The target is an SRPBCC family protein from Corallococcus.

Target sequence: MAEAYASQLIQAPADVVWDRVGGFDSLPRWHPGVVSSERVTRPDSGLLRRLTTRDGEVYLEARLAYDSNARSYAYEMVEGPLPVRDYVAKLRVTPVTATGQTFVEWHATFRLAPGHEGEAAALSQWIREEFFARGLRGLAHTFLPPPPRVPAPELEWRR

Starting antibody Fv, with heavy (HC) and light (LC) chains each numbered sequentially: VH: QVQLVQSGAEVKKPGASVKVSCKASGYNKFSNVIHWVRQAPGQGLEWMGYIDINQGITKYAQNFQDRVTMTRDTSISTAYMELSRLRSDDTAVYYCARFEATKFGEEKSYWGQGTTVTVSS VL: DIVMSQSPSSLSASVGDRVTITCKSSQSLYSESAQLYTLAWYQQKPGKSPKLLIYWADILESGVPDRFSGSGSGTDFTLTISSLQPEDFATYYCQQMDVSRTFGQGTKLEIK

All structures and binding outcomes here are computed predictions, not laboratory measurements.

## Trial 1: HC 30 and LC 98

What happens when HC F30V is paired with LC D98L? The result is a large predicted loss, so the starting design remains the template, the best design so far.

In CDR-H1, HC F30 nestles against target P83, A122, L123 and W126. In CDR-L3, LC D98 touches target V35 and forms a salt bridge with R54. The variant cannot be placed reliably on the target, so its contacts are unknown. Valine may be too small for the hydrophobic patch, and leucine cannot pair with arginine, but either substitution could be responsible.

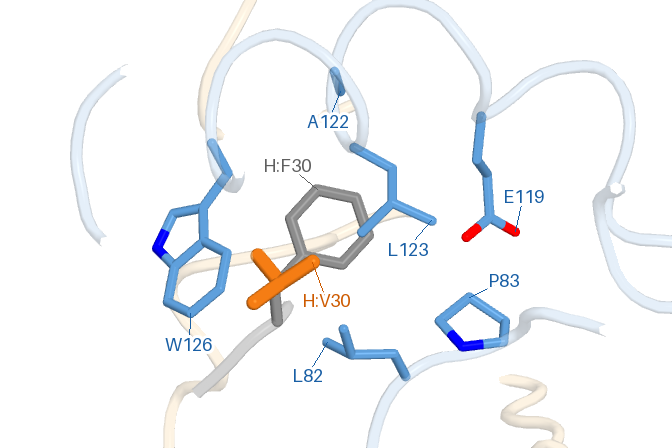
HC F30V, with the old side chain gray, the new one orange, and target residues including P83, L123 and W126 blue. Dashes in these pictures mark polar contacts in a single prediction; the discussion ignores those that don't recur across predictions.

## Trial 2: LC 58 and LC 98

How do two glutamines, LC D58Q and LC D98Q, fare? They are predicted to be neutral, and the template stays.

LC 58 gives up a faint contact with target R158, while LC Q98 only grazes target R54. New backbone hydrogen bonds, from HC N32 to target E57 and LC M97 to target R54, may compensate. The LC D98 salt bridge looks dispensable in this combination.

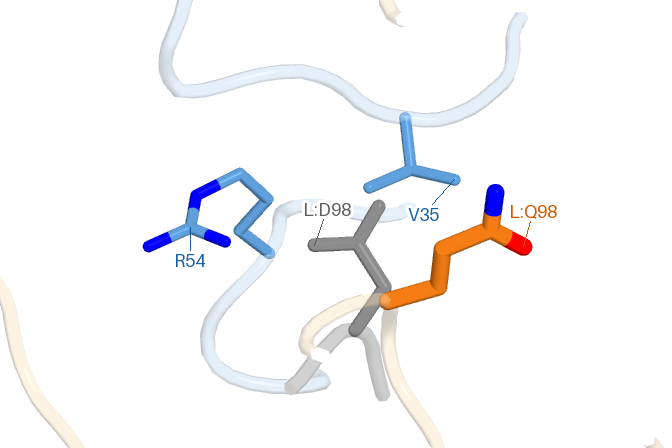
LC D98Q beside target V35 and R54.

## Trial 3: HC 31 and HC 104

What do HC S31G and HC F104D do together? They are predicted to diminish binding and are not kept.

Glycine removes the hydrogen bond from HC S31 to target D55, and nearby HC K29 loses its salt bridge with target E119. HC 104 only brushes target R159 before and after. A more flexible CDR-H1 is a plausible cause, though the substitutions are not separated here.

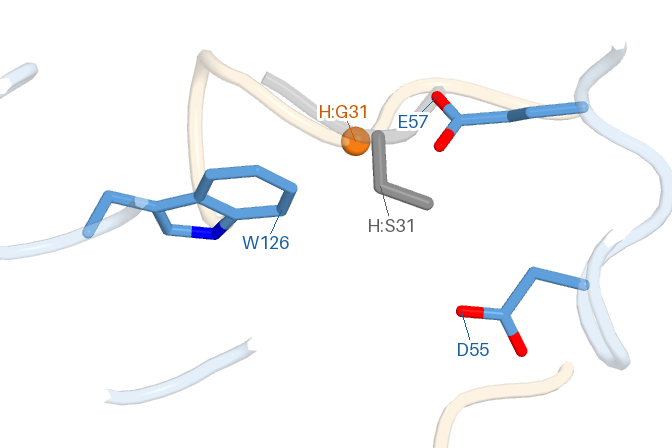
HC S31G with target D55, E57 and W126.

## Trial 4: LC 33

Does removing a hydroxyl with LC S33A matter? It is predicted to boost binding, and this variant becomes the template.

The CDR-L1 serine rests against target W30 and H31 and hydrogen bonds to the H31 backbone. Alanine surrenders that bond, keeps both neighbors and adds target P32. This ring-rich spot seems to suit a small nonpolar group, perhaps because burying a hydroxyl costs more than its bond repays.

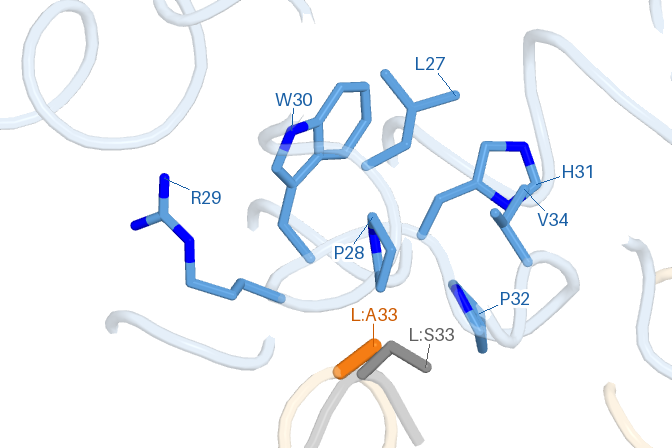
LC S33A near target W30, H31 and P32.

## Trial 5: HC 31 and LC 38

What comes of two larger side chains, HC S31I and LC T38Y? The variant ranks far worse and is set aside.

HC S31, which hydrogen bonds to target E57 in this template, becomes an isoleucine lying against target D55 and W126. LC 38, previously without a stable contact, now reaches target R54 and the P32 backbone. Meanwhile, HC N28 leaves target W126, LC E32 leaves target R29, and LC W56 leaves target R54. The added bulk may make its contacts at its neighbors' expense.

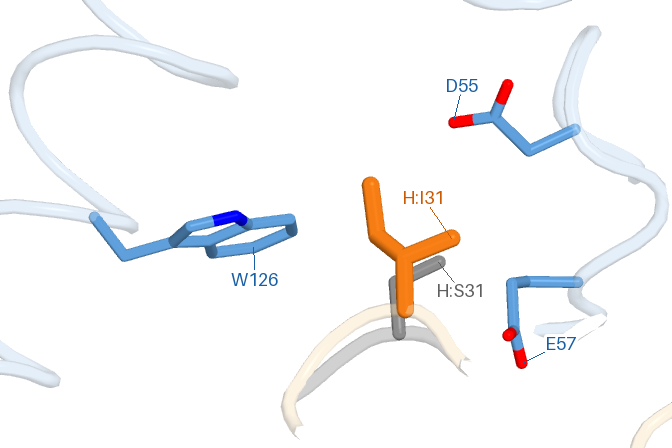
HC S31I among target D55, E57 and W126.

## Trial 6: HC 103 and LC 33

How does the template respond to HC K103L with LC A33N? The pair is predicted to be deleterious, so neither is retained.

In CDR-H3, HC K103 has a salt bridge with target E129 and backbone hydrogen bonds to E130 and R137. Leucine merely leans on E129. LC N33 adds hydrogen bonds to target R54 and the backbone of P28, H31 and V34, but adjacent LC E32 loses target R29. The new bonds apparently fail to cover the losses.

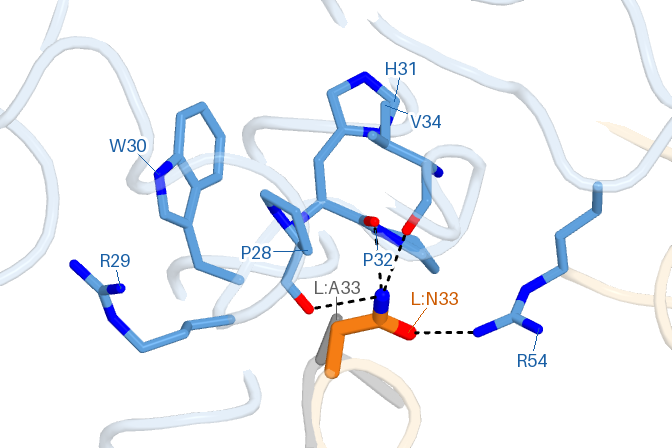
LC A33N with target P28, H31, V34 and R54.

## Trial 7: HC 52

What does reversing a charge with HC D52K do? The variant is predicted to bind far more weakly, and the template is unchanged.

HC D52, in CDR-H2, sits against the similarly charged target E57, so lysine might seem a natural partner. Yet no dependable bound arrangement emerges, leaving no contacts to explain the result. One possibility is that lysine is too long for the space.

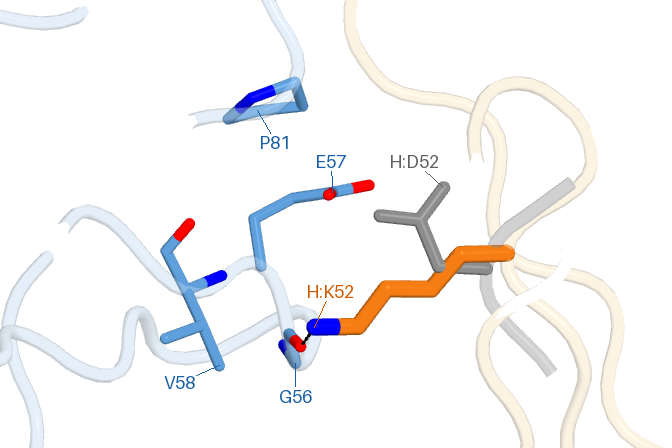
HC D52K near target G56, E57, V58 and P81.

## Trial 8: HC 104 and LC 33

What if HC F104V accompanies LC A33S? This brings a predicted loss and is not carried forward.

HC F104 has no lasting target contact here, and valine only skims target E156, W157 and R158. Serine at LC 33 regains its bond to the target H31 backbone but drops P32, and HC K103 loses its backbone bond to target R137. This agrees with trial 4, although the valine may contribute.

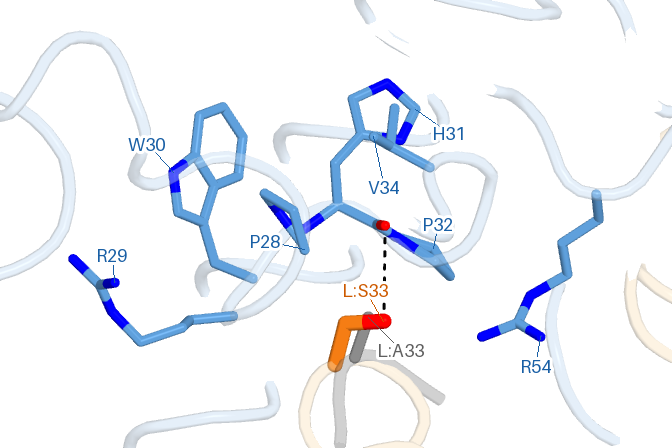
LC A33S beside target W30, H31 and P32.

## Trial 9: HC 31 and HC 104

Where does HC S31H with HC F104D land? It ranks about level with the template, which stays in place.

Histidine trades serine's hydrogen bond to target E57 for one to D55, while HC 104 remains essentially unengaged. Because HC F104D is tolerated here, glycine becomes the likelier culprit in trial 3, though the templates differ. HC 31 appears to prefer a side chain that can hydrogen bond to these acids.

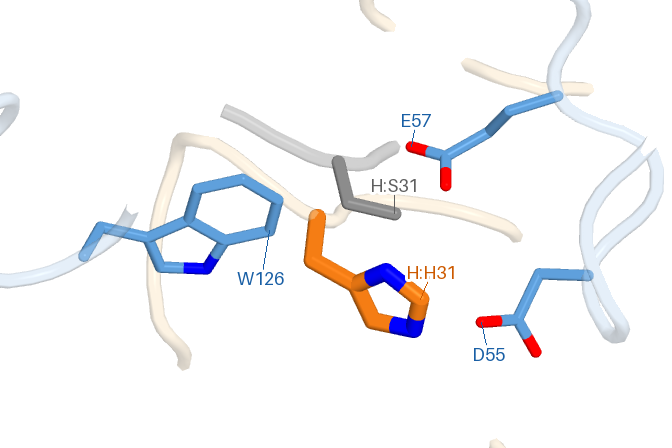
HC S31H with target D55, E57 and W126.

## Trial 10: LC 31 and LC 99

What is the effect of LC S31R plus LC V99P? Together they are predicted to be beneficial, and both enter the template.

LC S31 has no consistent partner at this stage, whereas arginine reaches the backbone of target P32, despite approaching the positive R54. Proline at LC 99 keeps valine's contact with target V35 but loses the backbone bond to R54. Elsewhere, HC N54 meets target P81 and HC K103 loses its salt bridge. Arginine's reach or a stiffer CDR-L3 could be responsible, and these mixed contacts do not settle which.

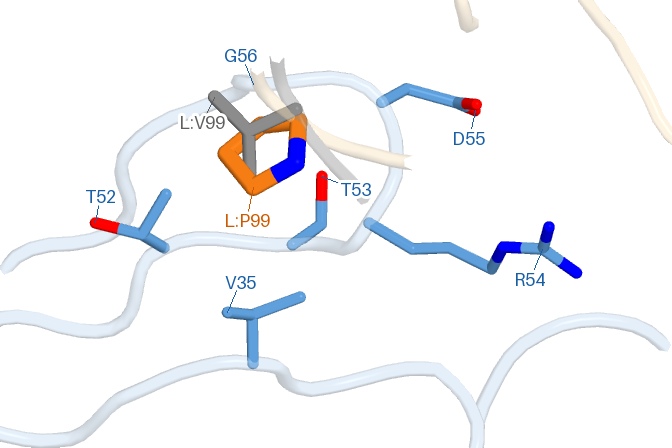
LC V99P near target V35, R54 and G56.

## Trial 11: HC 28 and LC 56

How do the aromatic substitutions HC N28F and LC W56Y perform? They rank worse, and the template holds.

HC N28 lies against target W126, but phenylalanine finds no stable partner, and neighboring HC K29 loses its salt bridge to target E119. In CDR-L2, tyrosine replaces tryptophan's packing against target R54 with a hydrogen bond. Either a disturbed CDR-H1 or the smaller ring beside arginine could account for this.

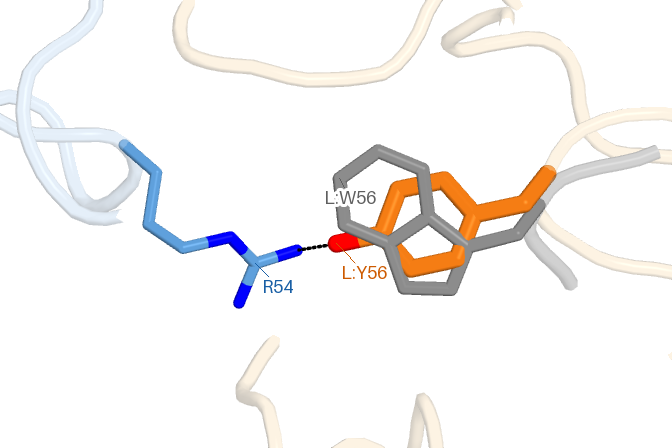
LC W56Y beside target R54.

## Trial 12: HC 54

What does a ring do in HC N54Y? It is predicted to diminish binding, so asparagine stays.

Both side chains touch target P81. Tyrosine gains no new partner, and HC S31 loses its hydrogen bond to target E57. Aromatic rings often sit well on proline, but this one may nudge the surrounding loops while adding little.

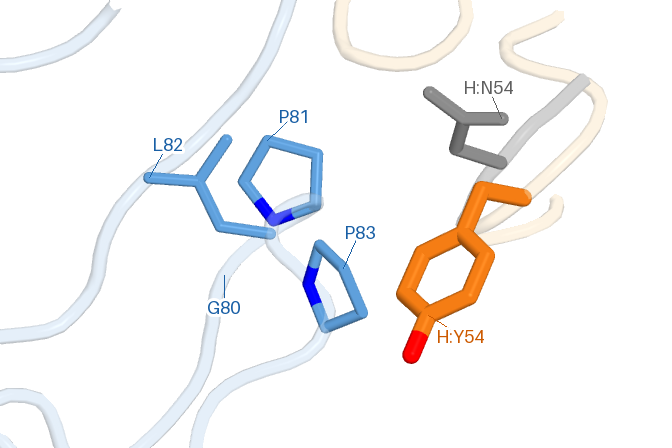
HC N54Y along target G80, P81, L82 and P83.

## Trial 13: HC 52 and HC 101

What follows from two serines, HC D52S and HC A101S? The answer is a predicted gain, and the template takes both.

HC S52 replaces a like-charge encounter with target E57 by a hydrogen bond, and HC N32 and HC V33 also engage that glutamate. In CDR-H3, HC S101 hydrogen bonds to target R54, which alanine hardly reaches. HC K103 also recovers its salt bridge with target E129. Neither serine is tested alone, but alongside trial 7 this suggests that HC 52 suits a small, neutral, polar residue.

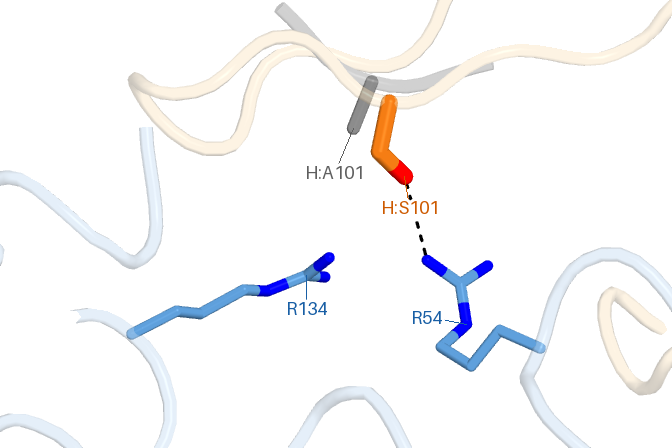
HC A101S with target R54 and R134.

## Trial 14: HC 55 and LC 59

How does HC Q55R combine with LC I59Y? The variant is predicted to bind more weakly and is not adopted.

Arginine keeps glutamine's contacts with target G80 and P81, but exchanges a hydrogen bond to the V58 backbone for a salt bridge with E79. LC 59 moves from a glancing contact with target R158 to resting on P153 and L155. The salt bridge may be worth less than the backbone bond, though the tyrosine could also be at fault.

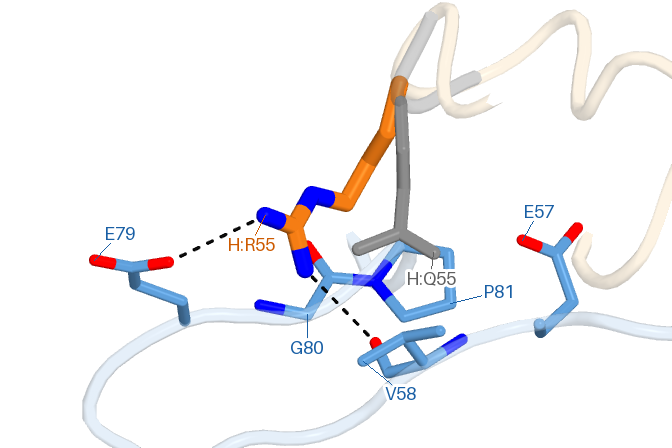
HC Q55R near target V58, E79, G80 and P81.

## The resulting design

The best design is the template from trial 13, which ranks far better than the start in predicted binding. It carries HC D52S and A101S, together with LC S31R, S33A and V99P.

Its sequence: VH: QVQLVQSGAEVKKPGASVKVSCKASGYNKFSNVIHWVRQAPGQGLEWMGYISINQGITKYAQNFQDRVTMTRDTSISTAYMELSRLRSDDTAVYYCARFESTKFGEEKSYWGQGTTVTVSS VL: DIVMSQSPSSLSASVGDRVTITCKSSQSLYREAAQLYTLAWYQQKPGKSPKLLIYWADILESGVPDRFSGSGSGTDFTLTISSLQPEDFATYYCQQMDPSRTFGQGTKLEIK

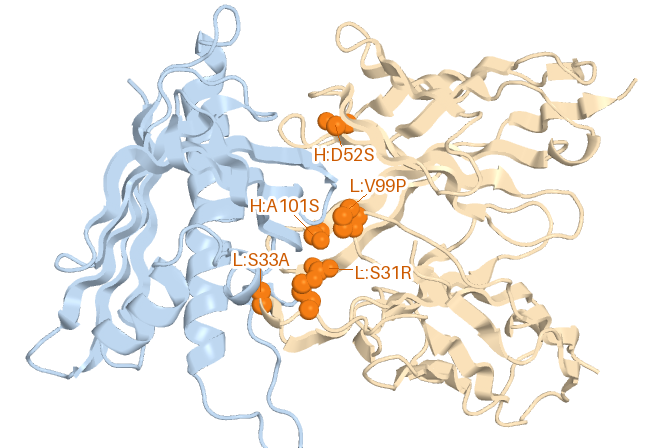
The whole final complex, with the target pale blue, the binder pale orange, and side chains that differ from the start as orange spheres.

## What this target wants

The predictions favor small polar side chains facing the target stretch from R54 to V58. Serines at HC 52 and HC 101, tested together, hydrogen bond to target E57 and R54. Serine or histidine at HC 31 can reach target D55, and HC Q55 holds the target V58 backbone. Target R54 also lies against LC W56 and pairs with HC E107.

On one flank, the favored designs keep a large aromatic, HC F30, on the hydrophobic patch around target W126, with HC K29 paired to target E119. On the other, they prefer alanine at LC 33 against target W30 and H31, the only predicted gain traced to a single substitution. LC R31 and LC P99 are favored as a pair beside target V35. HC 104, LC 58 and LC 98 appear to tolerate some change.

The predictions argue against lysine at HC 52 and tyrosine at HC 54. Less directly, paired substitutions warn against shrinking HC F30, putting glycine or isoleucine at HC 31, and removing the charge of HC K103. Extra contacts are a poor guide here, since larger side chains repeatedly find new partners in variants that rank worse.